Researcher: The target is a polysaccharide biosynthesis domain-containing protein from Collembola: MITAQGVDAGALTQGAALLSRPADEYENDTNVEAAWVVQACQYADVHFNLISSVDPKLLRLTAEDDRILDAFERAFPGAQLECLTEESLKSPAAKPKWREFLDANRDIPDYNYGTLLRLNSESDYNEENTTLVPRLQFLAIEISRNRKGLNDNVWKKSALIRSQSLDKNDCTS

The starting minibinder is: SEIYKAEKLMREVIRKLMRGEYWFDDDEDEFRKEAKEILEYAEKNDDSEVYRKLIMILRIALRQ

Co-folded model of the target and the binder:
Amino acid sequence: MITAQGVDAGALTQGAALLSRPADEYENDTNVEAAWVVQACQYADVHFNLISSVDPKLLRLTAEDDRILDAFERAFPGAQLECLTEESLKSPAAKPKWREFLDANRDIPDYNYGTLLRLNSESDYNEENTTLVPRLQFLAIEISRNRKGLNDNVWKKSALIRSQSLDKNDCTS
Amino acid sequence: SEIYKAEKLMREVIRKLMRGEYWFDDDEDEFRKEAKEILEYAEKNDDSEVYRKLIMILRIALRQ
Repeated sequence: MITAQGVDAGALTQGAALLSRPADEYENDTNVEAAWVVQACQYADVHFNLISSVDPKLLRLTAEDDRILDAFERAFPGAQLECLTEESLKSPAAKPKWREFLDANRDIPDYNYGTLLRLNSESDYNEENTTLVPRLQFLAIEISRNRKGLNDNVWKKSALIRSQSLDKNDCTS
Repeated sequence: SEIYKAEKLMREVIRKLMRGEYWFDDDEDEFRKEAKEILEYAEKNDDSEVYRKLIMILRIALRQ
């Protein structure tokens, strides 16, 4: 049976099960690592399709979005999220602050699961524009980007392309 | 045996990426060495979609 999102239920169920167990229990399962590799890329595709097809200000990424955003704004007041760098996320100055934020919010499901994040909010998940971060870090940044309108240009650009595609060859009278 | 050693290292590297906590890193230099070895191995064996995705993820992780 195919889900409405186009992601099969087996992949989603497998991802959830992986995070409910200590990593050492997977040592003899040769599929765990391959599953994560595939799922990380699938989640990036799903995320980009969502911000391309739905007004990002209307998106909820989790049931805890309001809590995550509130905690993020307290921990990182005035954060500039339009275009991040590896240094802004992973420098010796940045890492302890993100570690503290993650540790304070460990009850968020899958909080430390490796997740792909776009650096520049106006571009896609191309290799140069992508980094790998814990899931809670991804959530905090992308929820804030949605609410601040920083993902709006992806949505508007996609809407324009769809409109131009529908209108080509309709110019004749 | 050499195949077994490469597969064990590959799983260890991927688990470090999957867990996220190693990005706050006690062992970044050792991780980079291990990840580079696995990237080179994966590039030689890139006949599968999983390996192509892994190659991209490793390049991203090593870019710093």

Modeller: All structures and binding effects here are computed, and none has been tested experimentally.

Researcher: What do I14M, L17F and M18I do in the binder's first helix?

Modeller: Predicted binding is much weaker. Binder M14 loses target V37, F17 keeps target L132 but leaves W36, and I18 loses target V32 while keeping its backbone hydrogen bond to G114. All remain hydrophobic, so shape may be the problem, though the mutations cannot be judged separately. The starting design remains the current lead.

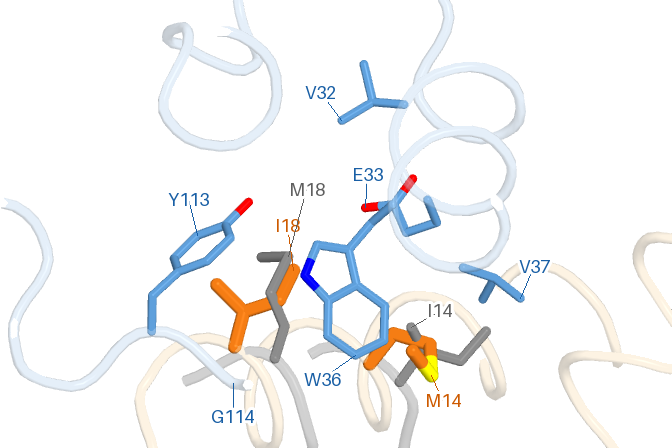
Binder M18I and I14M near target V32, E33, W36 and V37, with old side chains gray, new ones orange and target residues blue. Here and below, any dashes link polar atoms that lie close in one sampled model; the text goes by what most predictions agree on, which may be fewer bonds.

Researcher: What about R11H and L17R, in the same helix?

Modeller: Predicted affinity falls sharply. Binder H11 still meets target E33, but R17 loses target W36 and only grazes L132. A charged side chain probably suits those nonpolar neighbours poorly. The salt bridge from binder R15 to target E33 also disappears.

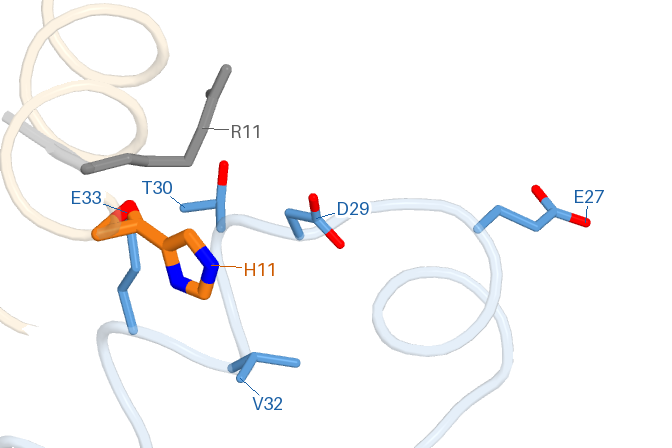
Binder R11H near target T30, V32 and E33.

Researcher: And M18R, with E21R and W23Y in the second helix?

Modeller: Predicted binding is essentially unchanged, so the current lead stays. Binder R18 keeps target W36, Y113 and G114, trading V32 for a salt bridge with E27. Binder R21 just brushes target N112, while Y23 adds hydrogen bonds to target K90 and the backbone of L132 and V133. The added contacts bring no apparent net benefit.

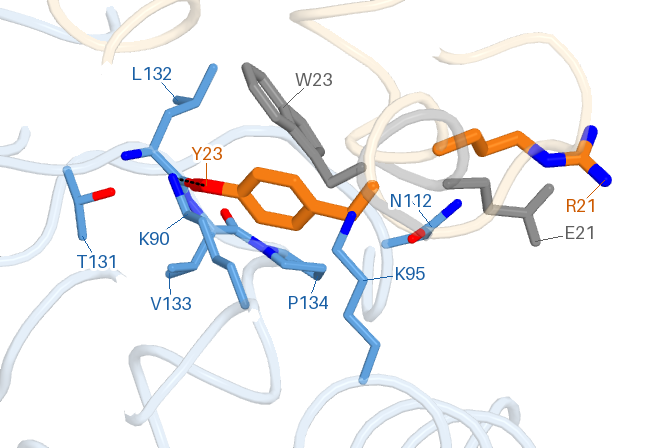
Binder W23Y and E21R near target K90, N112, L132 and V133.

Researcher: How does I14S fare with I57K and R63W in the fourth helix?

Modeller: This candidate is predicted to bind far worse, and its placement is too uncertain to read contacts from. Binder I14 and I57 both lay against target W36 and V37, a greasy surface unlikely to suit serine or lysine. Tryptophan also cannot reproduce binder R63's salt bridge with target E86.

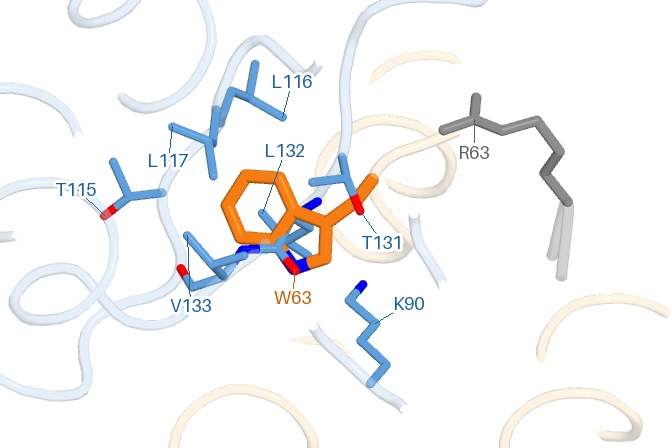
Binder R63W, laid onto the earlier design's pose, near target K90, T131 and L132.

Researcher: What happens with L17S, G20H in the following loop, and E21N?

Modeller: They are expected to hurt badly. Binder H20 reaches target G114, L132, V133 and P134, which glycine did not, and both H20 and N21 hydrogen-bond to target N112. However, the small, polar binder S17 loses target L132, and binder I14 leaves target V37. Those hydrophobic losses may outweigh the gains.

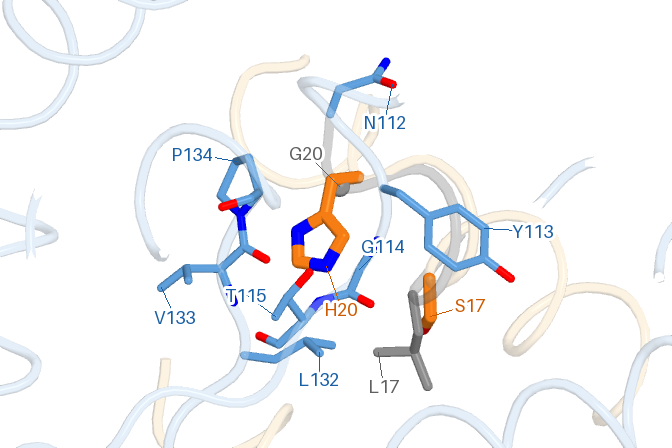
Binder G20H and L17S near target N112, G114, L132 and P134.

Researcher: What comes of L17G with M18Q?

Modeller: The pair is predicted to impair binding severely. Binder G17 gains a backbone hydrogen bond to target G114 but has no side chain to cover W36 and L132, and glycine tends to destabilize helices. Binder Q18 keeps target W36 and Y113 but loses V32.

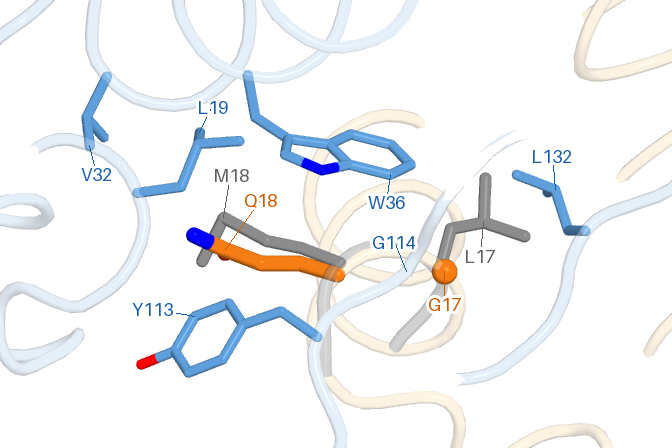
Binder M18Q and L17G near target V32, W36, Y113 and L132.

Researcher: What about R11L and R63Y, near opposite ends of the binder?

Modeller: Predicted affinity falls. Binder L11 still touches target E33, but Y63 finds no lasting partner, where arginine paired with target E86 and hydrogen-bonded to the backbone of E127 and T130. The binder shifts, and its I14 and L17 leave target W36. The arginine may have helped hold it in position.

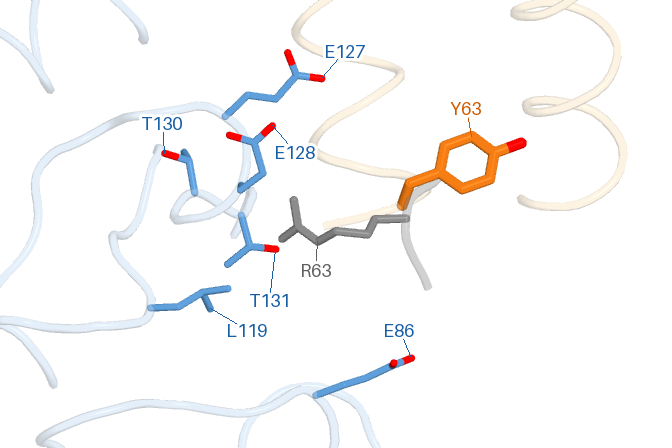
Binder R63Y near target E86, E127 and T130.

Researcher: And L17Q together with I57V?

Modeller: Predicted binding weakens greatly. Binder V57, though smaller, still touches target W36 and V37, whereas Q17 keeps target L132 but loses W36. Binder I14 and M18 also lose target V37 and V32, respectively. A polar amide at 17 is a plausible culprit, but valine may contribute.

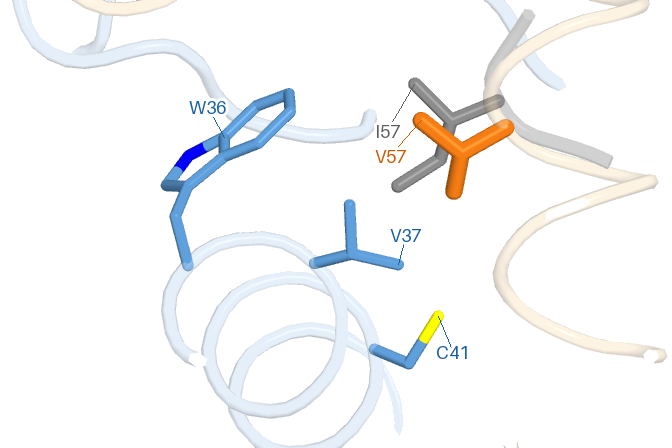
Binder I57V near target W36, V37 and C41, with the old binder laid onto the new pose.

Researcher: How about L17A, with D25S in the second helix?

Modeller: The candidate is predicted to bind worse. Binder A17 touches target W36 but no longer reaches L132, and binder position 25 has no persistent target contact before or after. That suggests alanine is too short, even though it is nonpolar and suits a helix.

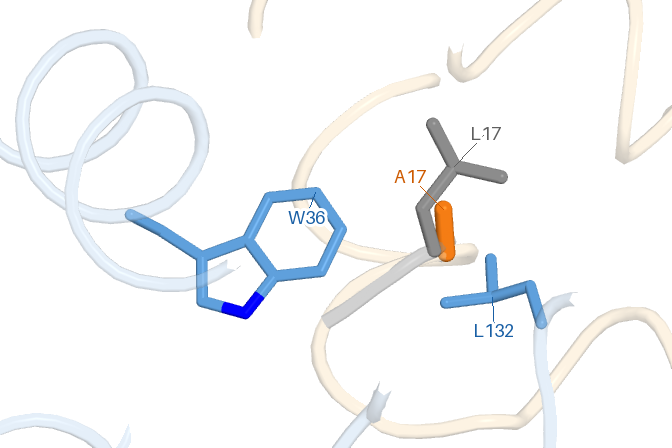
Binder L17A near target W36 and L132.

Researcher: What do M18R, G20M and the fourth helix's K53N do?

Modeller: Together they are predicted to improve binding, and this becomes the current lead. Binder R18 preserves methionine's contacts, probably through its long aliphatic stem. Binder M20 lies across target G114, L132, V133 and P134, and N53 adds target V37 to C41. Binder R19 also gains a salt bridge with target D110. Covering more nonpolar surface from the loop may help, but no mutation can take sole credit.

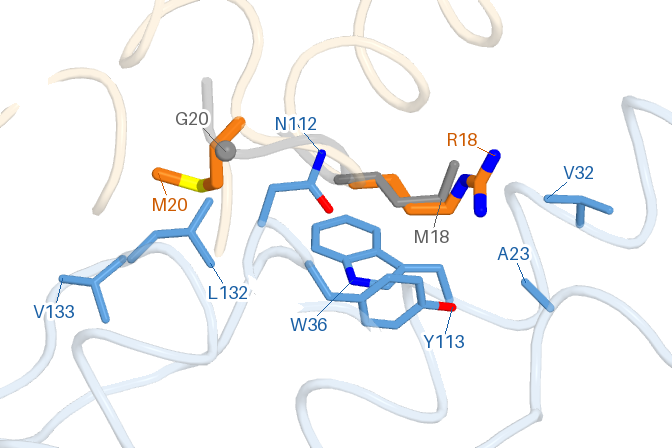
Binder M18R and G20M near target V32, W36, Y113, L132 and V133.

Researcher: On that background, what about I14F and W23D?

Modeller: Predicted binding is weaker. Binder F14 keeps isoleucine's partners. Binder D23 forms salt bridges with target K90 and K95 but gives up tryptophan's contacts with W98, R99, L102 and P134. Exposed charge pairs probably compensate poorly for a large ring's coverage. Binder R19 also loses target D110.

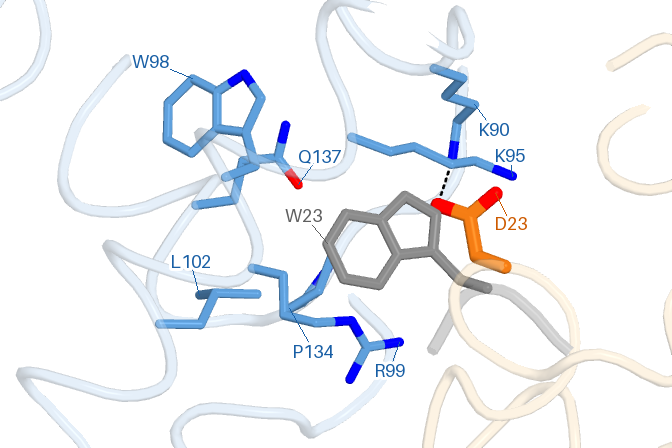
Binder W23D near target K90, K95, W98, L102 and P134.

Researcher: What is the effect of R19H and I57R?

Modeller: Predicted affinity drops steeply, and no reliable bound arrangement emerges. Histidine is shorter and mostly neutral, so it is unlikely to maintain binder R19's salt bridge with target D110. Binder R57 would bring charge against target W36 and V37, as the earlier lysine would have. Either mutation could be responsible.

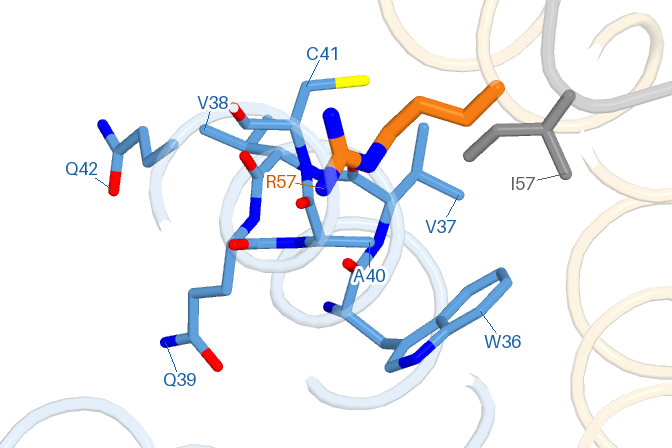
Binder I57R, laid onto the earlier design's pose, near target W36, V37 and C41.

Researcher: And M20V combined with W23Y?

Modeller: They are expected to hurt. The shorter binder V20 keeps target V133 and P134 but loses G114 and L132. Binder Y23 keeps target K90, K95 and P134 but loses W98, R99 and L102. Tyrosine appeared earlier in a candidate with unchanged predicted binding, so valine may be the costlier mutation, though the background differs.

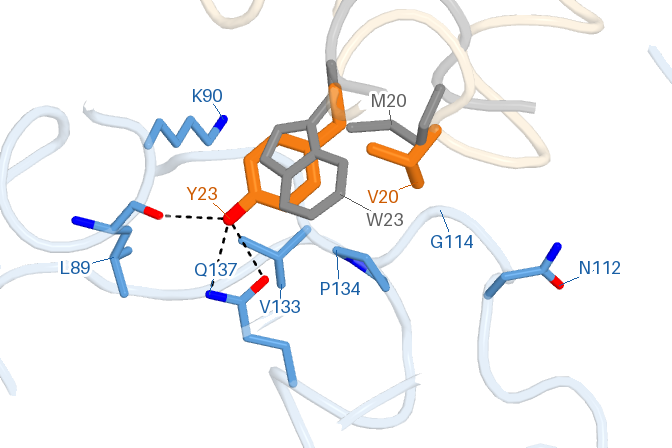
Binder W23Y and M20V near target K90, G114, V133 and P134.

Researcher: What about M56F and A61V in the fourth helix?

Modeller: Predicted affinity rises, making this the current lead. Binder M56 only skimmed the target, whereas F56 rests against target N126 and E127. Binder V61 reaches target L132, where alanine had no steady partner. Fuller nonpolar contact from either or both seems to outweigh the lost salt bridges from binder R15 to target E33 and binder R59 to target E127.

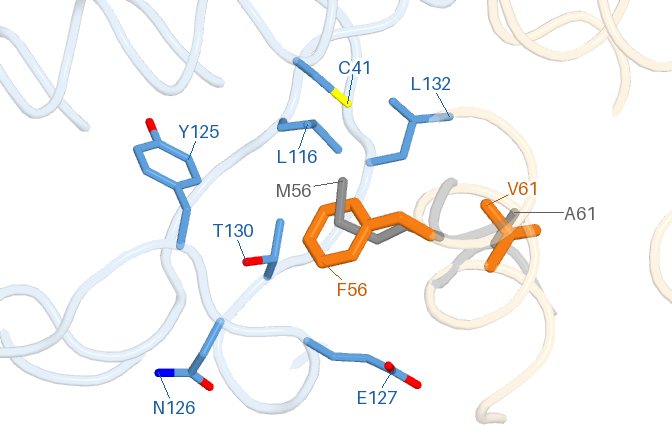
Binder M56F and A61V near target N126, E127 and L132.

Researcher: How do Y22F and F24Y in the second helix fare with R63H?

Modeller: They are predicted to impair binding. Binder F22 sits closer against target L132, but Y24 keeps only target R99, losing L102, Y111, N112 and P134. Its added hydroxyl may fit that site poorly. Binder H63 loses arginine's salt bridge and hydrogen bonds, as tyrosine did, so there is more than one plausible cause.

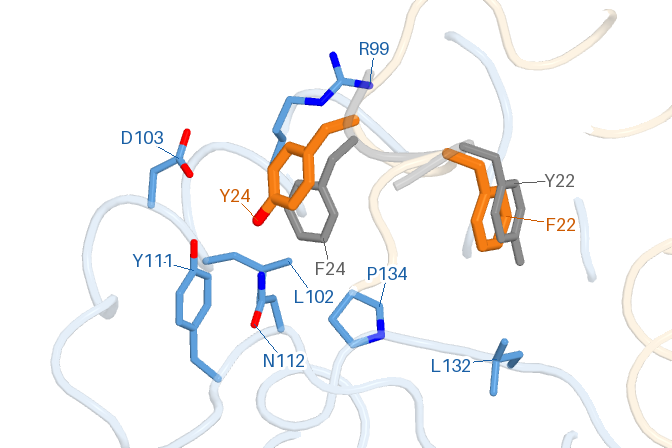
Binder F24Y and Y22F near target R99, L102, Y111 and L132.

Researcher: What happens with A6L and L17M in the first helix?

Modeller: Predicted binding stays about level, and the current lead is kept. Binder position 6 makes no sustained target contact either way. Binder M17 spans target W36 and L132 just as leucine does, suggesting that a flexible hydrophobic chain of similar size is tolerated.

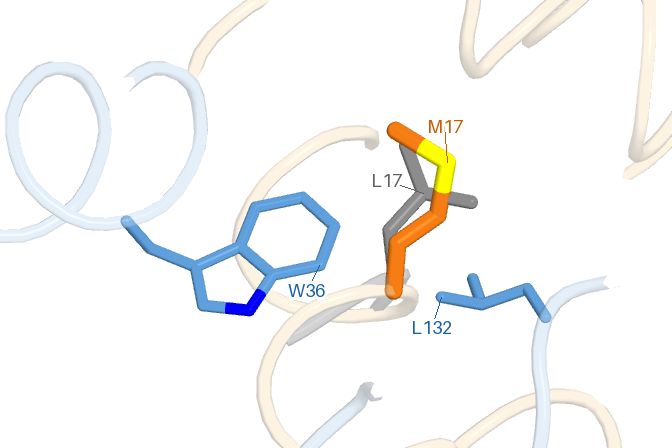
Binder L17M near target W36 and L132.

Researcher: And L17I with I57F?

Modeller: This candidate is predicted to bind worse. Binder I17 keeps target W36 and L132, and F57 adds target V37, A40, L116 and L132, so their contacts do not explain the result. Elsewhere, binder R19 loses target D110 and N112, perhaps because the new shapes seat the binder differently.

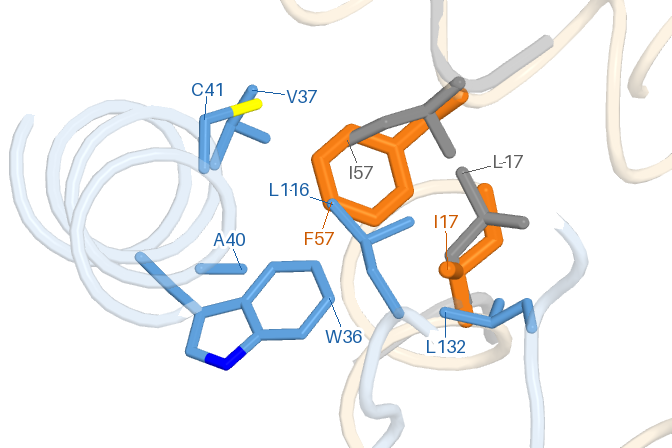
Binder I57F and L17I near target W36, A40, L116 and L132.

Researcher: What about L17V, with D26I and Q64L in loop positions?

Modeller: Predicted affinity declines. Binder V17 still meets target W36 and L132, though branching beside the backbone may fit less well, as with isoleucine. Binder I26 loses aspartate's salt bridge to target K95, and L64 loses glutamine's contact with target E86. Those polar losses could also account for it.

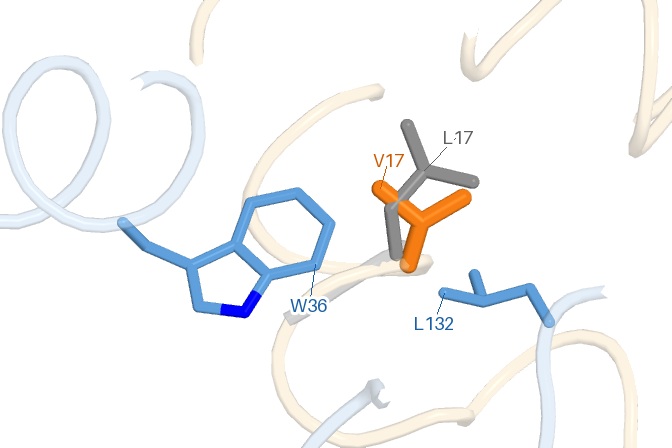
Binder L17V near target W36 and L132.

Researcher: Which design comes out best overall?

Modeller: The current lead, carrying M18R, G20M, K53N, M56F and A61V, is predicted to bind better than the start and has a confidently modelled interface. Its sequence is: SEIYKAEKLMREVIRKLRRMEYWFDDDEDEFRKEAKEILEYAEKNDDSEVYRNLIFILRIVLRQ

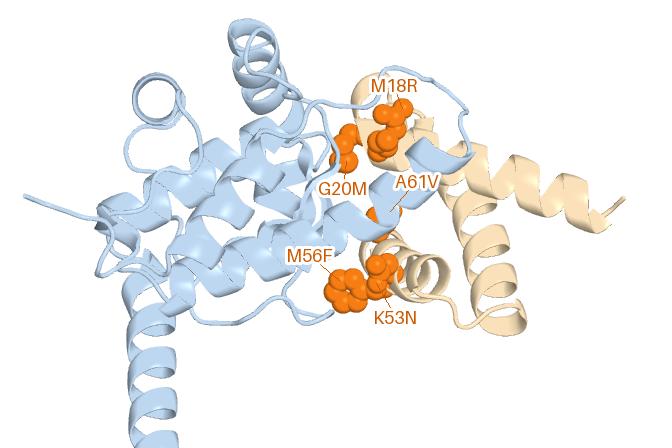
The final complex, with the target pale blue, the binder pale orange and side chains that differ from the start as orange spheres.

Researcher: What does this target want from a binder?

Modeller: The predictions favor hydrophobic coverage of target W36, V37 and L132, with isoleucine at binder positions 14 and 57 and leucine or methionine at 17. They favor methionine at binder 20 along target L132 to P134, and binder W23 and F24 around target R99, L102 and P134. Binder F56 and V61 extend the coverage to target N126, E127 and L132, while binder 18 accepts methionine or arginine beside target W36 and Y113.

Around that core, the predictions favor keeping binder R19 for target D110, binder D26 for target K95, and binder R63 for target E86 and the nearby backbone. They disfavor small, polar, charged, aromatic or beta-branched residues at binder 17, positive charge at 57, aspartate at 23 and rings at 63. Because the mutations came in groups, each preference is an inference, and extra contacts alone do not ensure stronger predicted binding.